# Design review: a minibinder against an archaeal thymidylate synthase

This site on thymidylate synthase from a Candidatus Aenigmatarchaeota archaeon poses a mixed chemical problem. It consists mostly of loops, where aromatic and aliphatic side chains lie among arginines, glutamates and exposed backbone. A binder has to cover the nonpolar surface while compensating the polar groups it takes away from water.

Target sequence: MEIISQDALKAWKSVLAYVMQHGKPVHHRQRDSIDCLNLLVTVLQVAKRIEEPITALNSLGRWVYPSLEEIEECVMPTGKTRNYIYTYGPRLFNVDSKNQVDDFLIPLLKNRPETGRAVLLTWDTRHDSQASGREMPGIVAFDFKLREGALNATAFIRSNDMFFGWPANIYQTYVLQKYVAGKLGARLGAISTFSTSAHVYDDTLPHIKKILGKRMKSGDAAG

Starting binder, 65 residues: MLDPITTIDLKDLPALLARIRKAMDDADDDDDATLDGVSFGDVSWVPDKKTGKATVKFLPFPPGQ

This is the structural model for those sequences.
Amino acid sequence: MEIISQDALKAWKSVLAYVMQHGKPVHHRQRDSIDCLNLLVTVLQVAKRIEEPITALNSLGRWVYPSLEEIEECVMPTGKTRNYIYTYGPRLFNVDSKNQVDDFLIPLLKNRPETGRAVLLTWDTRHDSQASGREMPGIVAFDFKLREGALNATAFIRSNDMFFGWPANIYQTYVLQKYVAGKLGARLGAISTFSTSAHVYDDTLPHIKKILGKRMKSGDAAG
Amino acid sequence: MLDPITTIDLKDLPALLARIRKAMDDADDDDDATLDGVSFGDVSWVPDKKTGKATVKFLPFPPGQ
């Protein structure tokens, strides 16, 4: 399934509505979810309203959702004043002394702008491919395509909570895209997220319905 | 019942982090951890040496996972 939207808020609401309507129940030990397999989501104007899913979650007043600064700190190595249990930044910028972003990705895209090889791995086969443990990353890889002077980014996500996870995942992808595009002198292209499991948990359904009722009625009724 | 934003003495932070780690290890990958009535997917913390306190946030999901 593919969902294409002009901005992140519209994409998020469309994804939530799609998963609620078409997802299938999955039973976990402590929670039930509604799950869609293989959901591709593309945001065409990535800078437009990129923060609004995050601000909408914060406006619910139910959860302590991370700030934009906190989410950026999870994917970028600089400015870390906070400690987190899970971060992408070290996996991208310093795993076994390897800086994939600065020492591989950016030089590759400068030298071969139309390359199909511009991949960053967040999955570490030496440490993550094991029978037990909680530290496996949800985003497995980022892929970049520089086309017509625009840097397009795709995040490959093994398991994505579309209510809590997707807003932070697309924002982190945007932060990384912006960093790389700035180093290349490129424009921002589209962001895609490919979630092989795209789900919502049953205990968040009332809050999802509140988010969808607030904006979707006016927009969807017109379409 | 533990608040999702908790301020504690810095001396008590290592013990709290150990309890958090255990709660996370006891949960399945796709389930939330639970500690003292709070469900969470991740924790962030900021020590403040000037006050001798730390602020601990229990997050509903792990933004870096």

All structures and binding changes described here are computational predictions, unconfirmed by measurement.

At the start, the binder's third strand runs along target residues Arg82 to Tyr86, and an acidic loop faces target His28 to Arg31. The fourth strand leads into a proline-rich tail, which crosses target Trp63, Tyr65 and Phe164 and ends beside target Gly138. This design is the first running best, and each variant is made from the running best of the moment.

## The strands, helix and tail

The variant combining P47R and L59F is predicted to associate with the target less readily than the running best. Binder Pro47, on the third strand, only grazes target Asn83, while Leu59, on the fourth, rests against target Pro66. The variant cannot be placed reliably on the target, so neither replacement can be singled out, and both are dropped.

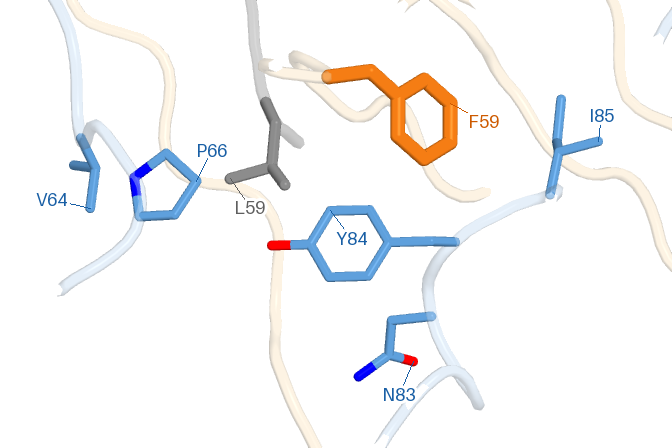
L59F near target Val64, Pro66 and Tyr84, with the old side chain gray, the new one orange and target residues blue. Throughout, dashed lines are the polar contacts of just the one model drawn; a bond that most other predictions lack is treated as absent in the text.

With R21H and K57L, the binder is expected to bind less strongly than the running best. Its helix residue Arg21 forms a salt bridge with target Glu135, and its fourth-strand Lys57 forms one with target Glu70. No dependable pose emerges, but losing both charges plausibly outweighs any relief of repulsion between Lys57 and target Arg82. Neither replacement is kept.

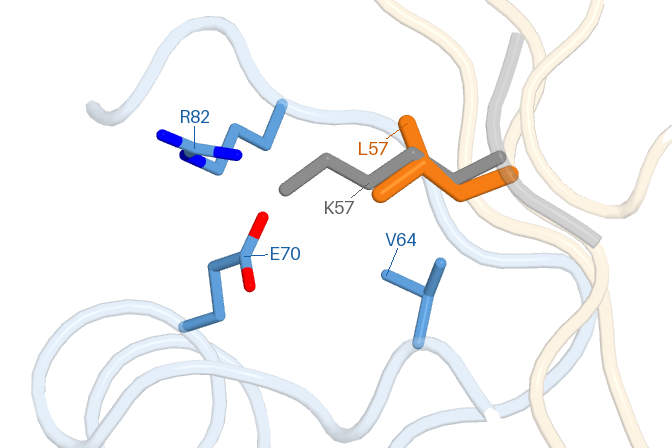
K57L beside target Val64, Glu70 and Arg82.

In this binder, G41L with P62I reduces predicted binding. Gly41 on the third strand brushes target Tyr86, and Pro62 in the tail packs against the same residue. Two larger side chains may crowd that ring, although the model is too uncertain to show it. The pair is set aside.

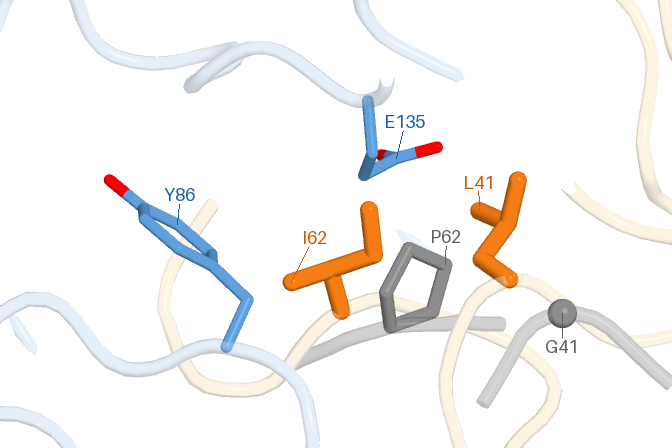
P62I and G41L with target Tyr86 and Glu135.

In the P62V and Q65F variant, the binder's modelled hold is weaker, and the running best stands. Like Pro62, the binder's terminal Gln65 touches target Tyr86, and its side chain also hydrogen-bonds to the backbone of target Arg134 and Met136. Phenylalanine cannot make those bonds, and valine loosens the proline's constraint. Without a reliable pose, either could be responsible.

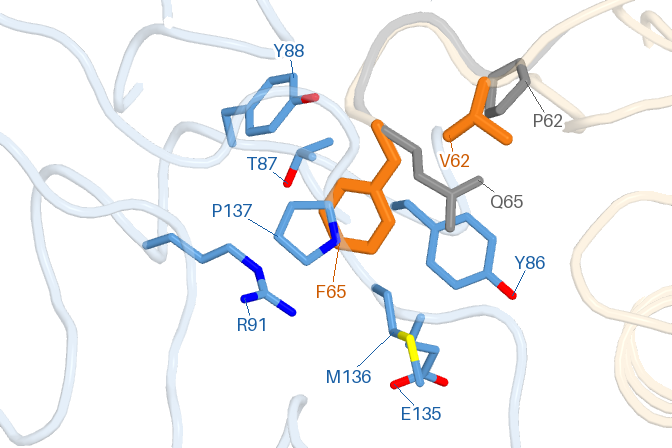
Q65F and P62V near target Tyr86, Tyr88, Met136 and Pro137.

L59I has essentially no predicted effect on binding. The pose shifts, taking this fourth-strand position from target Pro66 to target Tyr84 and Ile85. The acidic loop gains contacts with target His28, Arg29 and Gln30, while binder Ile5 and Met24 lose hydrophobic packing. The gains and losses appear to cancel, and leucine stays.

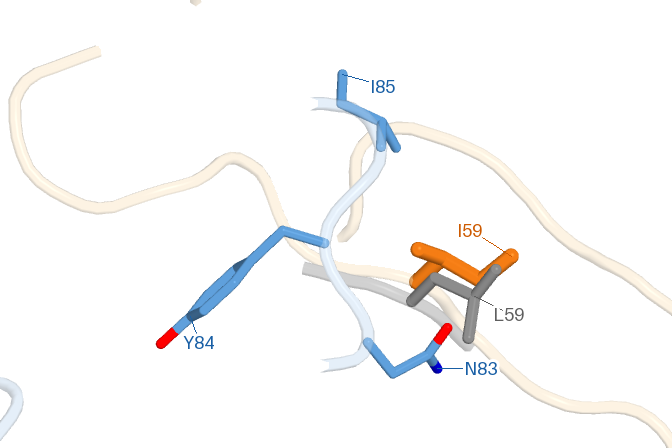
L59I with target Asn83, Tyr84 and Ile85, the old binder laid onto the new pose.

For S44A with F61W, the computed call on binding is unfavorable. Binder Ser44 lies against target Tyr84, and Phe61 fills a patch formed by target Tyr65, Pro66, Phe164, Gly165 and Ala168. An indole may be too large there, but the new placement is uncertain and the serine changes too. Both original residues remain.

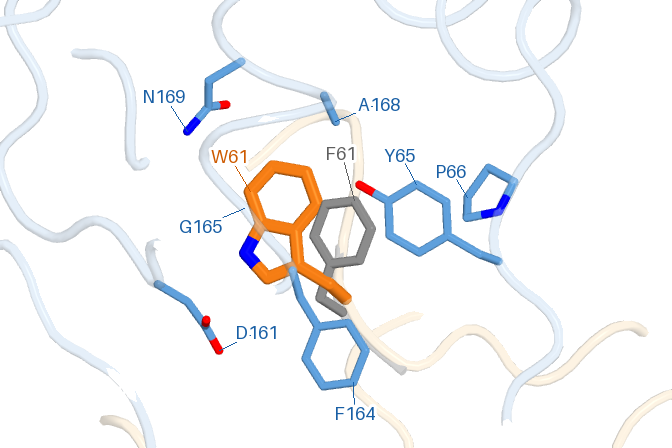
F61W among target Tyr65, Pro66, Phe164 and Ala168.

The R21E and F61A variant is predicted to associate less readily than the running best and is discarded. Glutamate puts a negative charge where the binder faced target Glu135, and alanine removes the ring that covered the nonpolar patch. Both are plausible costs, with no trustworthy pose to separate them.

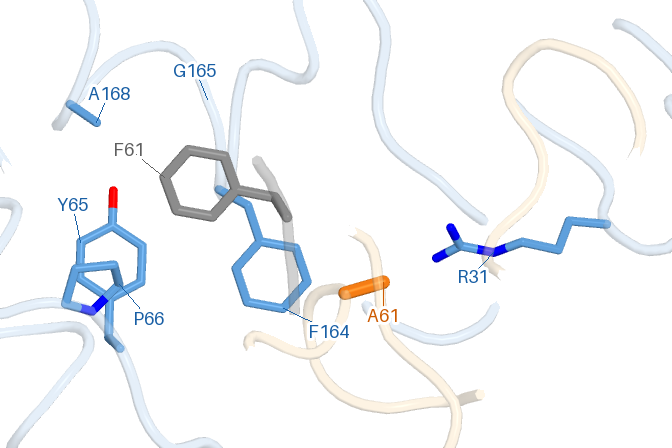
F61A laid onto the earlier pose, with target Tyr65, Pro66 and Phe164.

Assessed against the target, the P60Y variant is expected to bind about as strongly as the running best. Binder Pro60 opens the tail, touching target Trp63, Tyr65 and Phe164. Tyrosine loses the Tyr65 contact but, having the amide hydrogen that proline lacks, can pair its backbone with target Val64. Binder Val43 also gains a backbone bond to target Ile85, while Met24 and Asp42 come away from target Tyr86. The trade seems even, and it is not adopted.

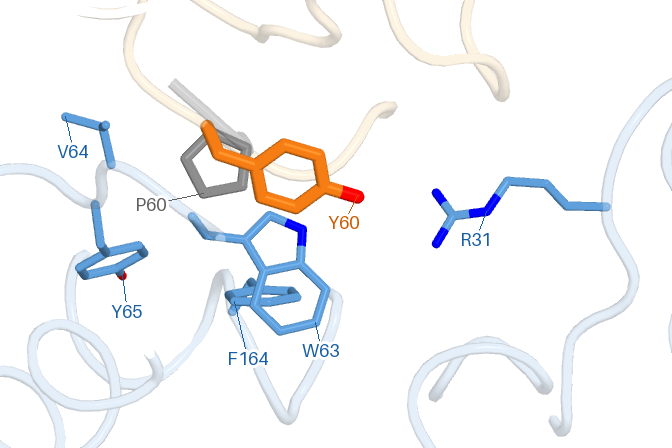
P60Y with target Trp63, Val64, Tyr65 and Phe164.

Together, D29E and W45Q reduce modelled binding. Binder Asp29 sits at the fringe, near target Gly133 and Arg134, whereas Trp45 bonds through its backbone to target Asn83 and covers Asn83, Tyr84 and Ile85. Losing that broad ring is a possible cause, but it is not tested alone and the variant's pose is unresolved. Neither change goes forward.

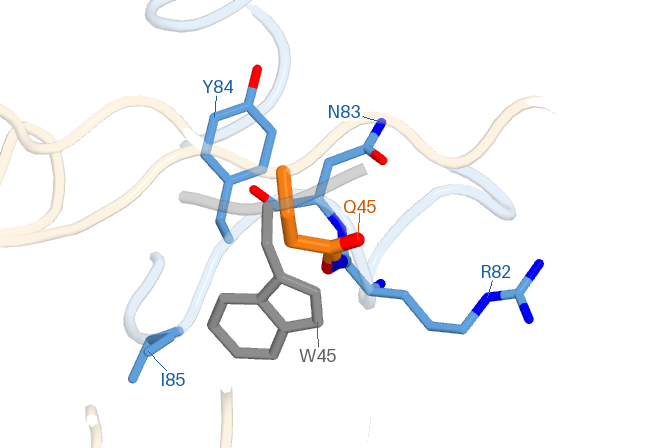
W45Q along target Arg82, Asn83, Tyr84 and Ile85.

In the V43A variant, the predicted hold is weaker, with no reliable pose, so valine is retained. Binder Val43 only skims target Asn83 to Ile85, and its contacts do not explain the loss. Valine favors strand geometry more than alanine does and may help keep the third strand in shape.

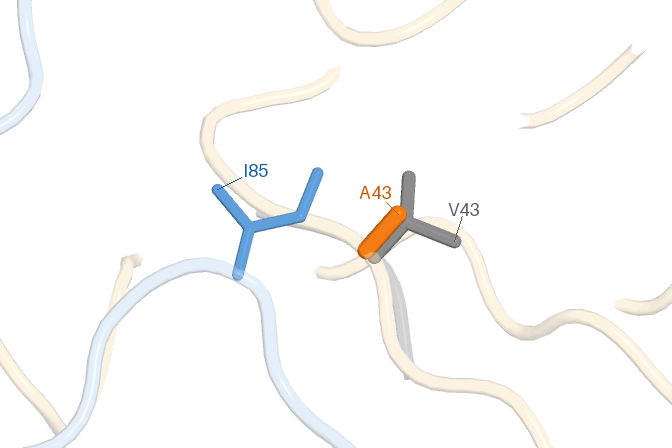
V43A beside target Ile85.

## The acidic loop and the tail

D32P with Q65R is strongly favorable for predicted binding, and this variant becomes the running best. Binder position 32 exchanges a salt bridge with target Arg31 for packing against it. Binder Asp31 takes over that bridge, while Asp30 gains a backbone bond to target Arg31 and a salt bridge with target Arg158. At the binder's terminus, Arg65 keeps the backbone bonds to target Tyr88 and Gly138 and now lies against target Glu135, though close to the like charges of target Arg134 and Arg158. Proline may organize the loop so that its acids meet the arginines, but the gain belongs to the pair.

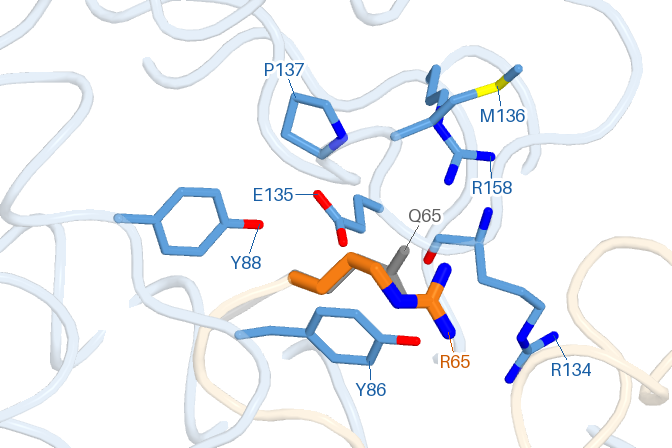
Q65R among target Tyr86, Tyr88, Arg134, Glu135 and Arg158.

When P60Y is evaluated with G64V, the computed call is unfavorable, and the pair is dropped. Binder Tyr60 again gains the backbone bond to target Val64 and loses target Tyr65. Binder Gly64, by now only lightly touching target Cys74 and Tyr86 to Tyr88, becomes a valine with no steady partner. The earlier neutral result for P60Y points toward the valine, although the background has since changed.

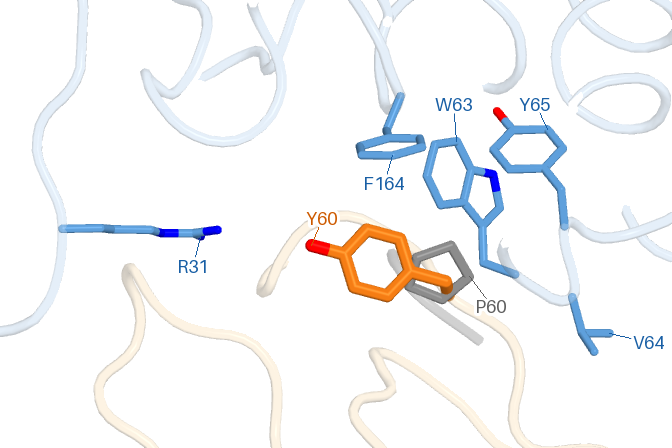
P60Y near target Arg31, Trp63, Val64 and Phe164.

The G64S variant is predicted to associate far less readily than the running best and has no dependable pose. The light contacts of binder Gly64 cannot account for so large a loss. The tail may need a backbone shape or a close fit that only glycine allows, and glycine stays.

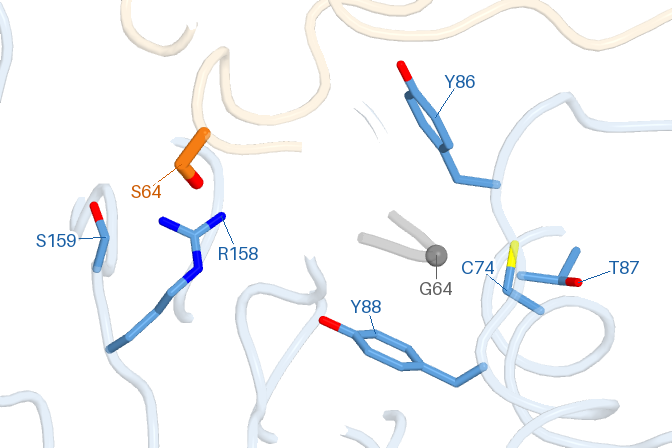
G64S laid onto the earlier pose, with target Cys74, Tyr86, Thr87 and Tyr88.

With P32E, the binder is expected to bind far less strongly, so proline is kept. Glutamate could in principle pair with target Arg31, against which binder Pro32 rests, yet no convincing complex results. Since both designs with an acid here trail the running best, the loop probably benefits more from rigidity than from another charge.

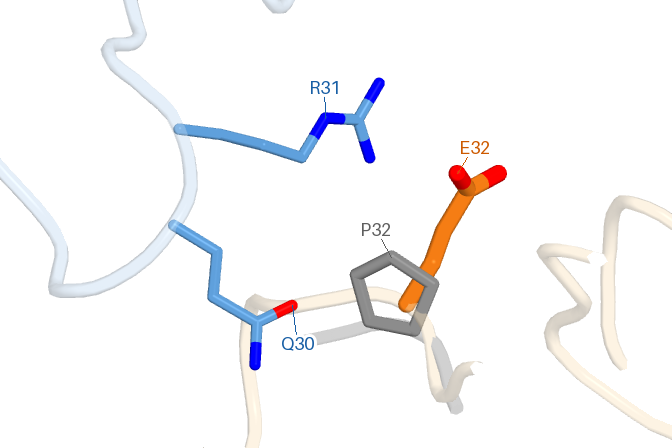
P32E beside target Gln30 and Arg31.

## The nonpolar patches and their charged border

In this binder, D42Y sharply reduces predicted binding and is rejected. In the running best, third-strand Asp42 packs against target Ile85 and Tyr86 and hydrogen-bonds to their backbone. The variant cannot be confidently positioned, but a bulky phenol is unlikely to reproduce the bonds of a short carboxylate.

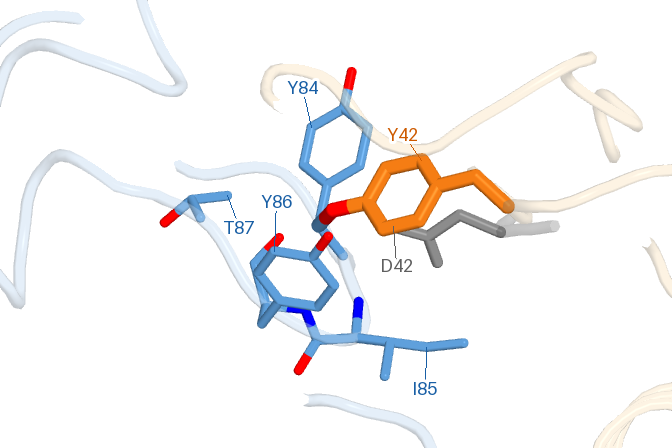
D42Y with target Tyr84, Ile85, Tyr86 and Thr87.

In the P60V variant, the modelled hold is far stronger, making it the running best. Valine keeps all three aromatic partners, target Trp63, Tyr65 and Phe164, and adds the backbone bond to target Val64. Elsewhere, binder Pro4 reaches target Val64, Ser44 bonds to target Glu70, and Pro63 meets target Ile71. Tyrosine makes the same backbone bond without benefit, so valine's advantage probably lies in combining it with a compact fit.

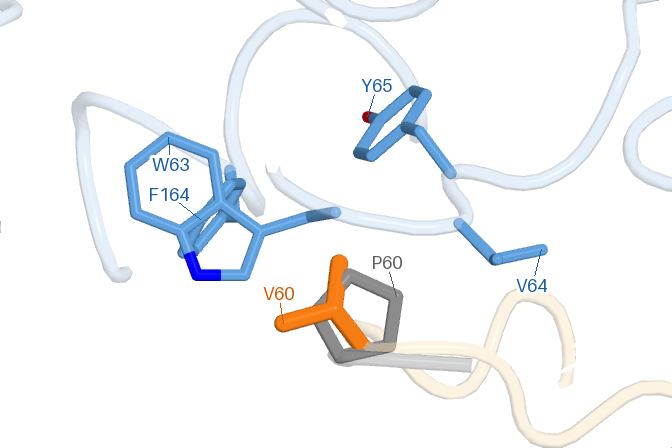
P60V among target Trp63, Val64, Tyr65 and Phe164.

G64V alone is strongly unfavorable for computed binding and is not carried forward. This tail position leaves the neighborhood of target Thr87 for target Tyr65, Pro66, Phe164 and Ala168, the patch that binder Phe61 covers in the running best. The salt bridges from binder Asp30 and Asp31 disappear. The new hydrophobic contact apparently comes at the price of a disrupted interface.

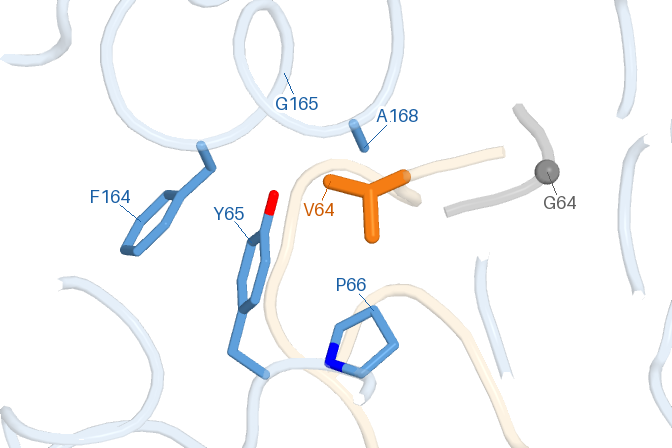
G64V with target Tyr65, Pro66, Phe164 and Ala168, the old binder laid onto the new pose.

For D30N, the predicted effect on binding is unfavorable, and aspartate remains. In the binder's loop, Asn30 keeps the backbone bond to target Arg31 and gains packing and a hydrogen bond with target His28, but loses the salt bridge to target Arg158. The two side chains are nearly the same size, which suggests that the charge matters.

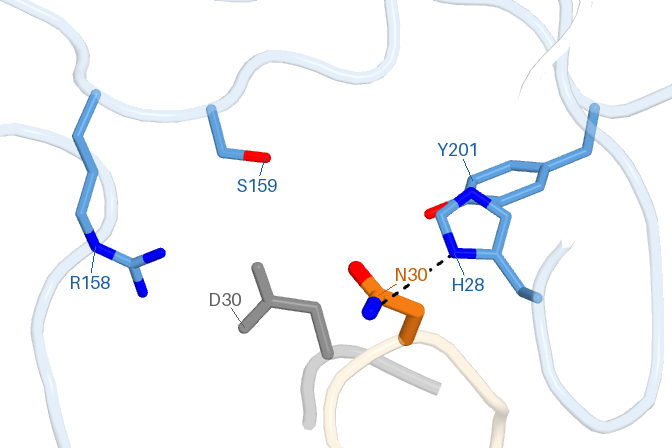
D30N near target His28, Arg158, Ser159 and Tyr201.

## The whole interface

The best design overall carries D32P, P60V and Q65R. It is predicted to bind far better than the start, with a confidently modelled interface.

Final sequence: MLDPITTIDLKDLPALLARIRKAMDDADDDDPATLDGVSFGDVSWVPDKKTGKATVKFLVFPPGR

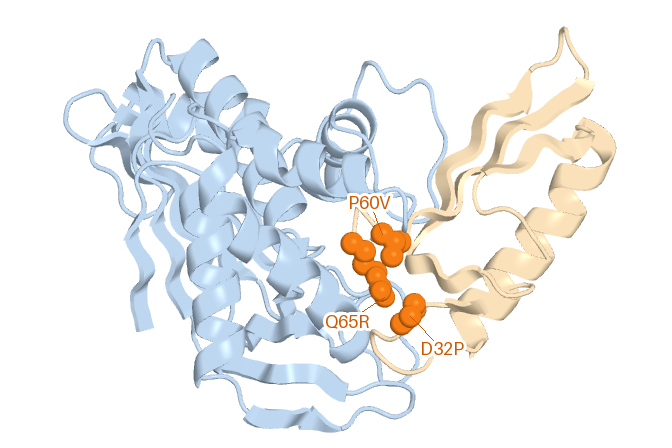
The final complex, with the target pale blue, the binder pale orange and the side chains that differ from the start as orange spheres.

The predictions favor a tail with compact, nonpolar Val60 against the target's aromatic cluster, its backbone free to pair with target Val64. They favor glycine at binder position 64, where serine and valine are both very costly. In the acidic loop, they favor a negative charge at position 30 for target Arg158 and proline at 32, with Asp31 facing target Arg31. Along target Ile85 and Tyr86, they prefer the binder's short, hydrogen-bonding Asp42 and strand-forming Val43.

Binder Trp45 and Phe61 provide broad aromatic packing and are reasonable to preserve, although they are replaced only in paired variants. Arg65 is compatible with the best design, but its own contribution is unknown. On these predictions, the changes to avoid are adding bulk at binder positions 42 or 64, trimming Val43, neutralizing Asp30 and trading Pro32 for an acid.